# Mutating a helical minibinder against a bacterial cupin

The starting design is an 88-residue helical minibinder with no reliably predicted position on its target, a bacterial cupin type-2 domain-containing protein. All structures and outcomes here come from computation, and none has been measured in the laboratory.

Target sequence: MPNRIDRDLEVELHDVFHVQQVTRDTPIEEAVGADLVTMESGQSSQTHRHNFSETVLFFLGGEATVFINDAPHAVSAGDRILIHKAEYHSVATSAVSGCSFLSVQTPPILSKATGFRDLEWREGGSAARD

Starting design: SSIVEILEAVIEILRLASESNSEEDLREFRRLVEEADPIALDIADTILSMLISRTPPRDPRRRATLRSQQKVVRERMRELARERRRRH

Each round applies mutations to the baseline, the best binder so far, and compares the result with it.

## Round 1: Val4→Pro

Val4, near the start of binder helix 1, has no contacts that can be trusted. With proline there, predicted binding is about the same. The binder's position remains uncertain, and the baseline keeps valine.

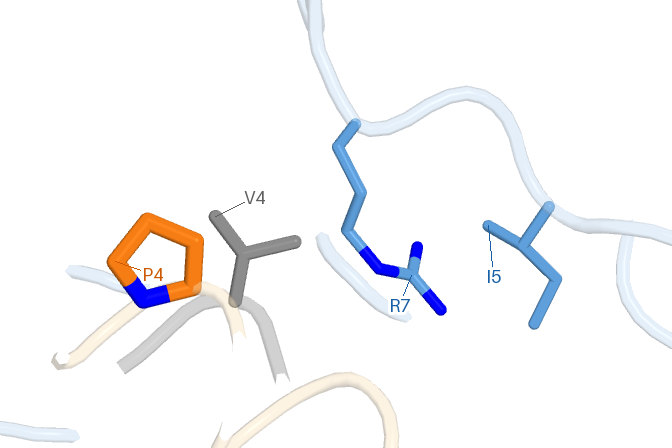
Val4→Pro near target Ile5 and Arg7, with the old side chain gray, the new one orange and target residues blue. In every panel, a dashed line is a polar contact in that particular model; a bond that most other predictions lack is treated as absent in the text.

## Round 2: Ile11→Val, Asp42→Arg, Thr46→Glu

These mutations shorten a side chain in helix 1, and reverse one charge and add another in helix 3. Together they are expected to hurt, so none is kept. Neither design docks convincingly, leaving the cause unknown.

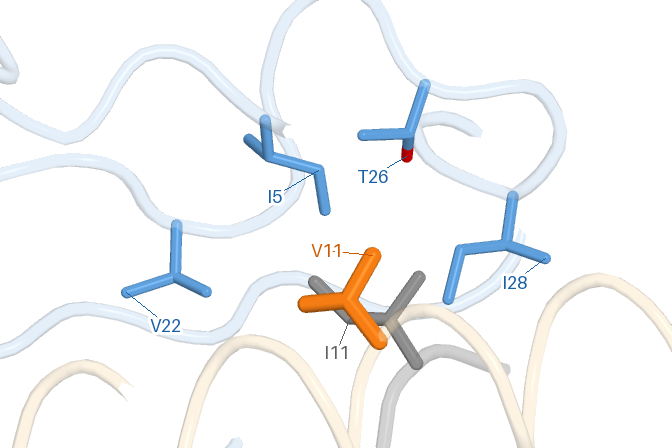
Ile11→Val with target Ile5, Val22, Thr26 and Ile28.

## Round 3: Leu51→Tyr

Leu51 in helix 3, with no established partner, becomes a larger, aromatic tyrosine. The variant is predicted to bind more weakly and is dropped. There are no dependable contacts to explain why.

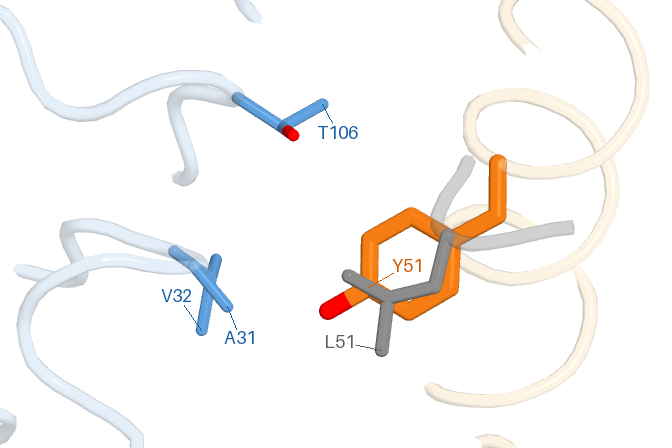
Leu51→Tyr beside target Ala31, Val32 and Thr106.

## Round 4: Val4→Ala, Asp42→Glu, Met50→Gln

Position 4 shrinks, the acid at 42 lengthens, and hydrophobic Met50 turns polar. Predicted binding weakens, so the baseline stands. The docking is still unresolved, and no single mutation can be blamed.

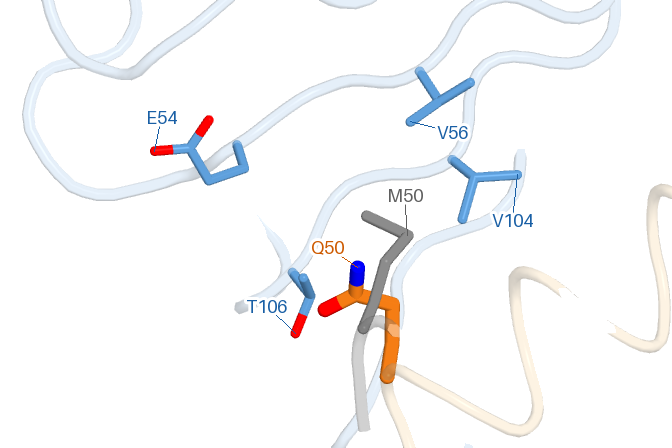
Met50→Gln among target Glu54, Val56, Val104 and Thr106.

## Round 5: Arg15→Trp, Ile47→Tyr

Helices 1 and 3 each receive a bulky aromatic residue at a position with no known partner. The pair is expected to hurt and is discarded. The added ring surface does not settle the binder into place.

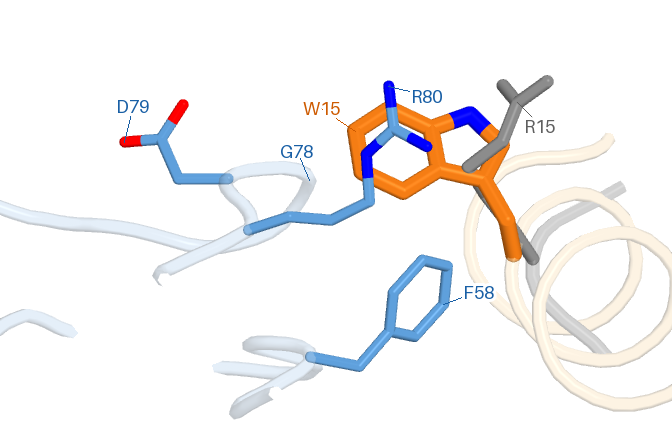
Arg15→Trp, with the old binder laid onto the new pose, near target Phe58, Gly78, Asp79 and Arg80.

## Round 6: Glu8→Asp, Leu51→Tyr

Tyrosine at 51 is now paired with a shorter acid in helix 1. This design is also predicted to bind more weakly than the start, which remains the baseline. Its placement is too uncertain to suggest a reason.

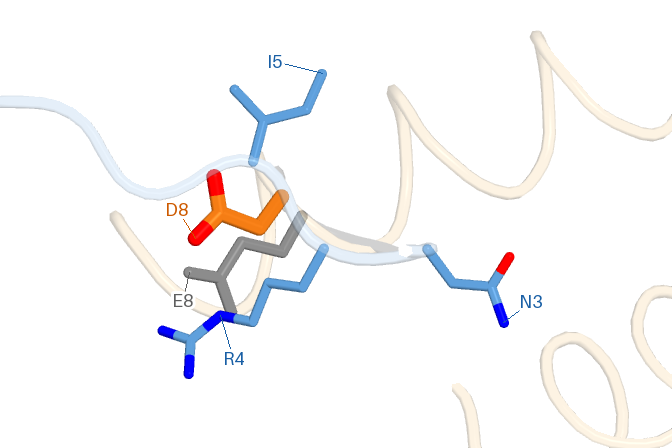
Glu8→Asp beside target Asn3, Arg4 and Ile5.

## Round 7: Arg15→Leu, Asp42→Met

Two charged residues without assignable contacts become hydrophobic. The result is predicted to bind more tightly and becomes the baseline.

The binder now has a well-defined position. Its Leu15 rests against target loop residues Pro27 and Ile28, while its Met42 lies against Arg80 on a target strand. Arginine offers nonpolar surface as well as charge, so methionine is a reasonable neighbor. Removing charges may make this binder face cheaper to bury, though the two contributions cannot be separated.

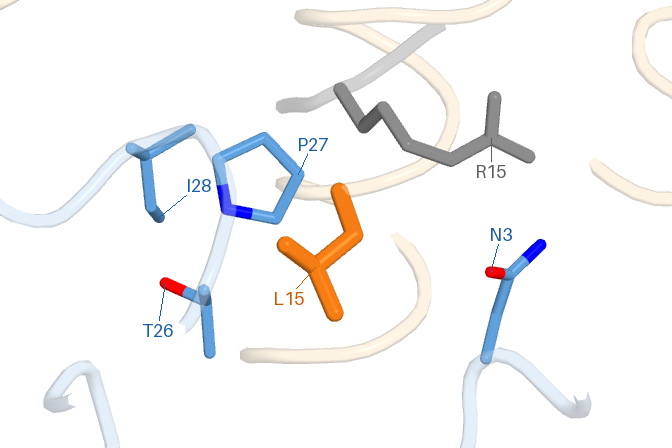
Arg15→Leu with target Asn3, Thr26, Pro27 and Ile28.

## Round 8: Ile47→Leu, Arg54→Leu

In helix 3, Ile47 touches target Val104, while Arg54 hydrogen-bonds to target Thr106 and leans on both it and Pro107. Changing both to leucine is expected to hurt, and the baseline stays. The variant loses its defined placement, but this round cannot say which mutation is responsible.

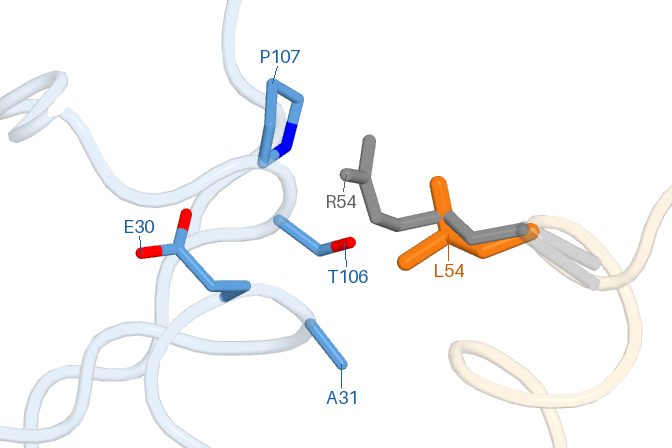
Arg54→Leu near target Glu30, Ala31, Thr106 and Pro107.

## Round 9: Met42→Leu, Met50→Ala, Leu51→Phe

Binder Met42 contacts target Arg80, Met50 covers target Val56, Val104 and Thr106, and Leu51 meets target Ala31. The triple mutant is predicted to bind more weakly and is set aside. Its docking is uncertain. Alanine may leave a gap over the target strands, although either accompanying mutation could also matter.

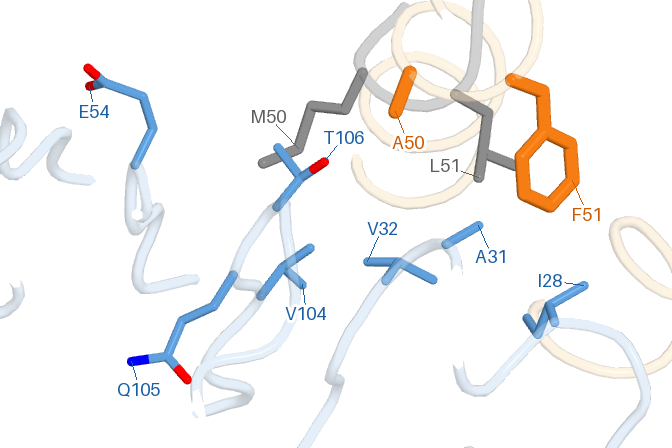
Met50→Ala and Leu51→Phe amid target Ile28, Ala31, Val32, Val104 and Thr106.

## Round 10: Arg54→Leu

Arg54, the binder's link to target Thr106 and Pro107, now changes alone. Predicted binding is weaker, so arginine stays. The complex again becomes ill-defined, plausibly because leucine lacks arginine's reach and polar tip.

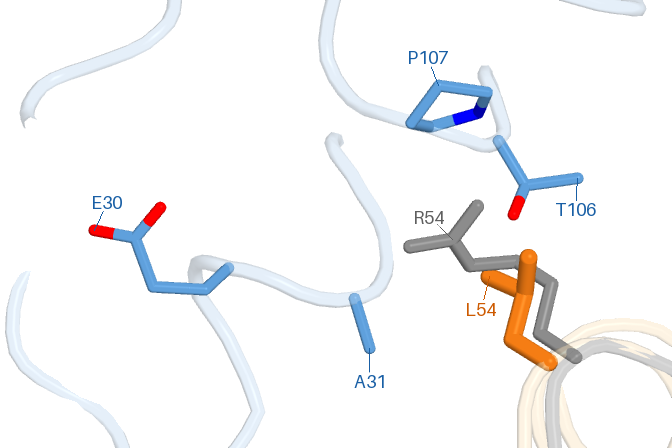
Arg54→Leu alongside target Glu30, Ala31, Thr106 and Pro107.

## Round 11: Ile47→Leu

The other half of round 8 replaces Ile47, against target Val104, with its isomer. This too is expected to hurt and is not kept. No reliable placement survives. Since the two residues have similar size and hydrophobicity, the position of the branch probably matters.

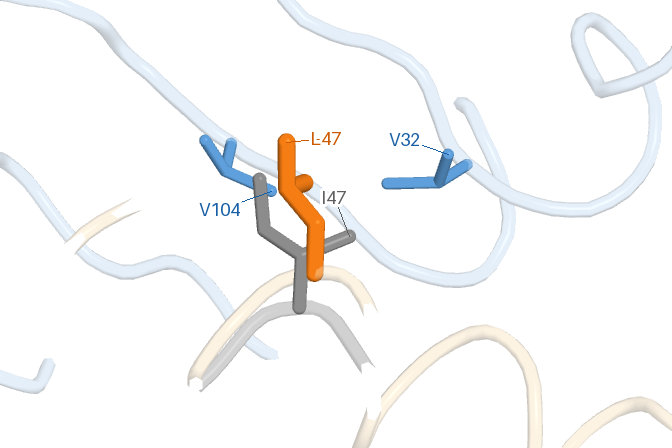
Ile47→Leu with target Val32 and Val104.

## Round 12: Glu12→Asp

Glu12 in helix 1 only grazes target Asn3 and Arg4. Shortening it leaves predicted binding essentially unchanged, and the baseline retains glutamate. Asp12 still brushes target Arg4, consistent with a peripheral position that accepts either acid.

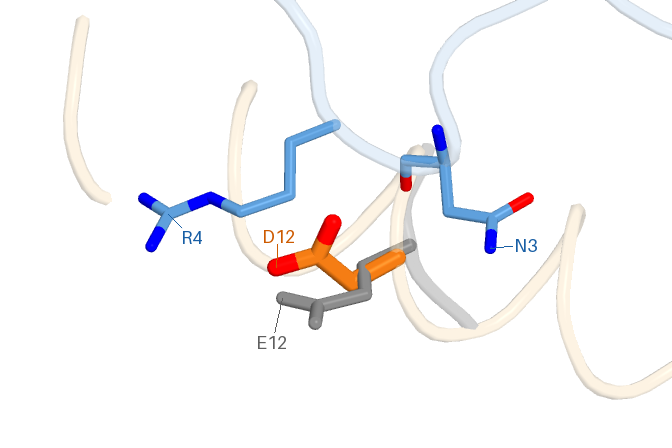
Glu12→Asp beside target Asn3 and Arg4.

## Round 13: Val4→Pro

The mutation from round 1 returns, now in a baseline where Val4 rests on target Arg7. This time the design is predicted to bind far more tightly, and proline is carried forward.

Pro4 makes no consistent target contact, so contacts do not explain the gain. Proline is often well tolerated in a helix's first turn and may steady the local backbone. A mutation that is neutral in one background can matter greatly in another.

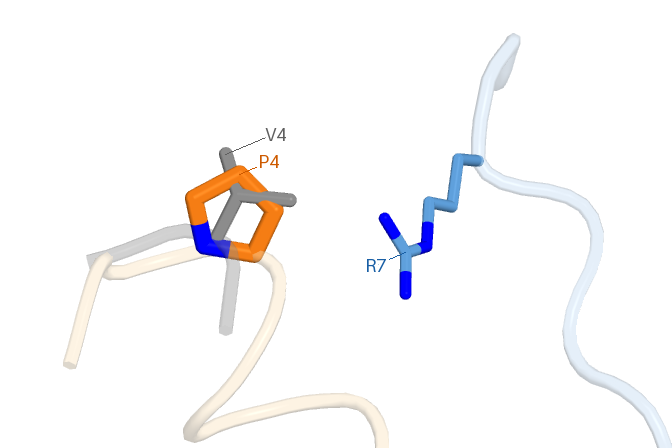
Val4→Pro near target Arg7.

## Round 14: Met50→Phe, Arg54→Leu

Binder Met50 spans target Val56, Val104 and Thr106, and Arg54 lies against target Thr106 and Pro107. These replacements are expected to hurt severely, and both are rejected.

Phe50 loses target Val56, and Leu54 reaches only target Ala31. Binder Glu8 also loses its salt bridge to target Arg7, and Leu51 its contact with target Ala31. A rigid ring may fit less well than flexible methionine, but Arg54→Leu was already unfavorable alone, so phenylalanine's share is unknown.

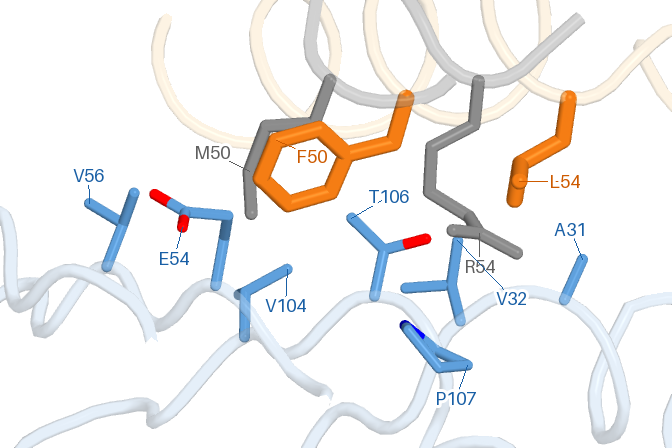
Met50→Phe and Arg54→Leu among target Ala31, Val56, Val104, Thr106 and Pro107.

## Round 15: Ser18→Thr

Ser18 in helix 1 makes glancing contact with target Ile28. Threonine, larger by a methyl group, is expected to help and joins the baseline. It touches that isoleucine just as lightly, while binder Leu15 loses a contact with target Asn3, so the contacts leave the improvement unexplained.

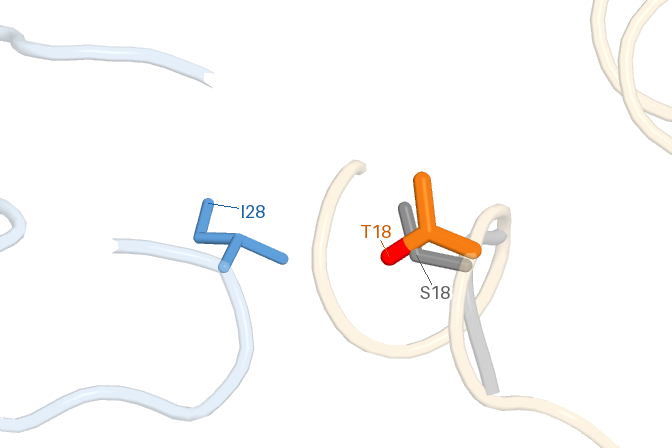
Ser18→Thr next to target Ile28.

## Round 16: Ile11→Gln, Leu14→Ile, Ile39→Gln

In helix 1, Ile11 sits on target Ile5 and Val22, and Leu14 on target Ile28. Ile39 in helix 3 has no lasting partner. The combination is predicted to bind more tightly, and all three mutations are kept.

Gln11 and Ile14 retain the same partners, while Gln39 hydrogen-bonds to the backbone of target Phe59 and touches target Leu60. Binder Ile43 gains target Leu102, and Met50 gains target Val32 and Gln105. In exchange, Leu15 leaves target Ile28, Ile47 leaves target Val104, and Thr46 loses a hydrogen bond to target Arg80. The new backbone bond is a plausible source of the gain, but it is not tested alone.

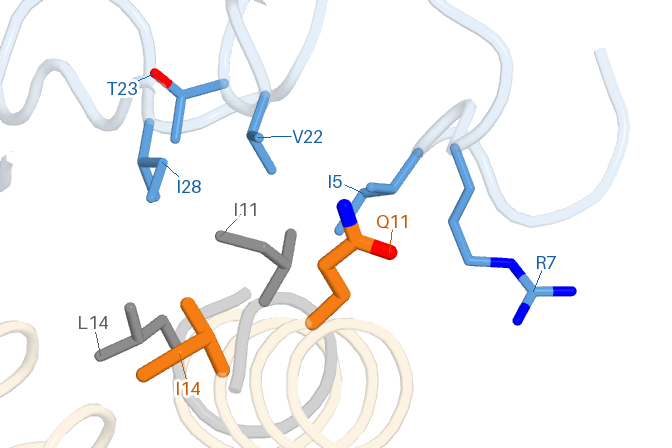
Ile11→Gln and Leu14→Ile with target Ile5, Arg7, Val22, Thr23 and Ile28.

## Round 17: Gln39→Asp, Leu51→Gln

Binder Gln39 engages target Phe59 and Leu60, while Leu51 nestles against target Ile28 and Val32. With both mutated, the design is predicted to bind far more weakly, and the baseline holds.

Asp39 loses the backbone bond and merely skims target Gly78, and Gln51 hardly reaches leucine's former partners. A new contact between binder Pro4 and target Arg7 does not compensate. Aspartate is shorter than glutamine and lacks its hydrogen-bond donor, which may explain part of the loss.

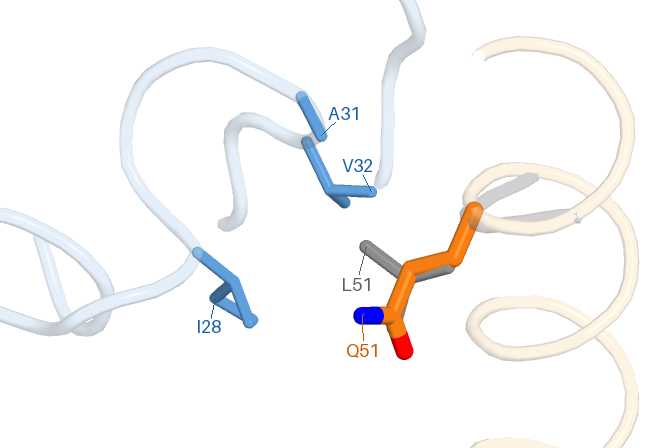
Leu51→Gln near target Ile28, Ala31 and Val32.

## Round 18: Leu51→Gln

Here only Leu51, against target Ile28 and Val32, changes. The mutation is expected to hurt, so leucine remains. Gln51 keeps target Ile28 but loses Val32, suggesting that an amide suits this hydrophobic patch poorly. The milder loss than in round 17 implies that Gln39→Asp added damage there.

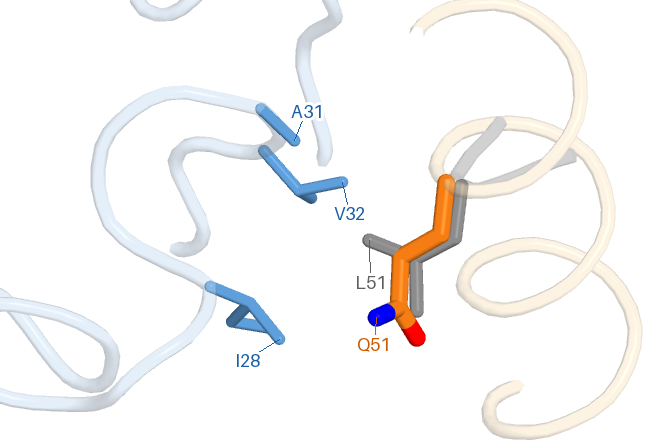
Leu51→Gln with target Ile28, Ala31 and Val32.

## The resulting design

The best design comes from round 16 and carries Val4→Pro, Ile11→Gln, Leu14→Ile, Arg15→Leu, Ser18→Thr, Ile39→Gln and Asp42→Met. It has a confidently modelled interface and is predicted to bind far more tightly than the start.

Final sequence: SSIPEILEAVQEIILLATESNSEEDLREFRRLVEEADPQALMIADTILSMLISRTPPRDPRRRATLRSQQKVVRERMRELARERRRRH

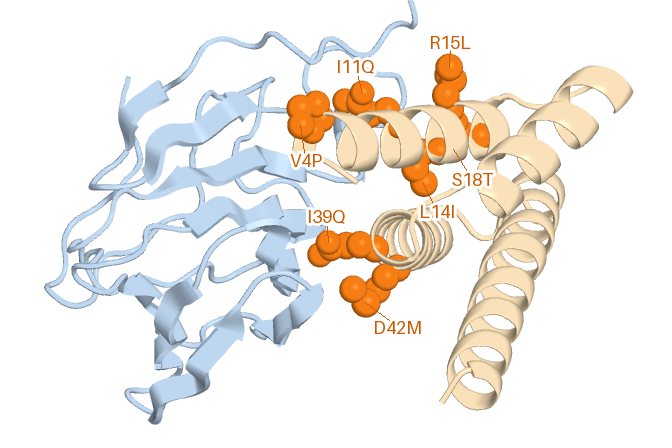
The final complex, with the target pale blue, the binder pale orange and side chains that differ from the start as orange spheres.

## What this target wants from a binder

The predictions favor two helices presenting a mostly hydrophobic face to the target's strands and neighboring loops. On binder helix 1, Ile3 and Leu7 together cover target Leu36, Leu60 and Leu102. Gln11 meets target Ile5 and Val22, while Ile14 and Glu19 contact target Ile28 and Pro27, respectively.

Helix 3 carries much of the interface. At 39, glutamine can reach the target backbone at Phe59. Binder Met42, Ile43 and Thr46 gather around target Phe58. Farther along, the favored side chains are a β-branched isoleucine at 47, a flexible methionine at 50 and an aliphatic leucine at 51, all touching target Val32, followed by a long arginine at 54 reaching target Ala31 and Pro107.

The predictions also favor the hydrophobic pair at 15 and 42 over the original charges and, with that pair present, proline at 4 and threonine at 18, despite their scant contacts. They argue against leucine at 47 or 54, glutamine at 51 and probably aspartate at 39. Tyrosine at 51 is disfavored too, though tested only before the binder had a defined position. Replacing Met50 looks risky, but that evidence comes entirely from combined mutations.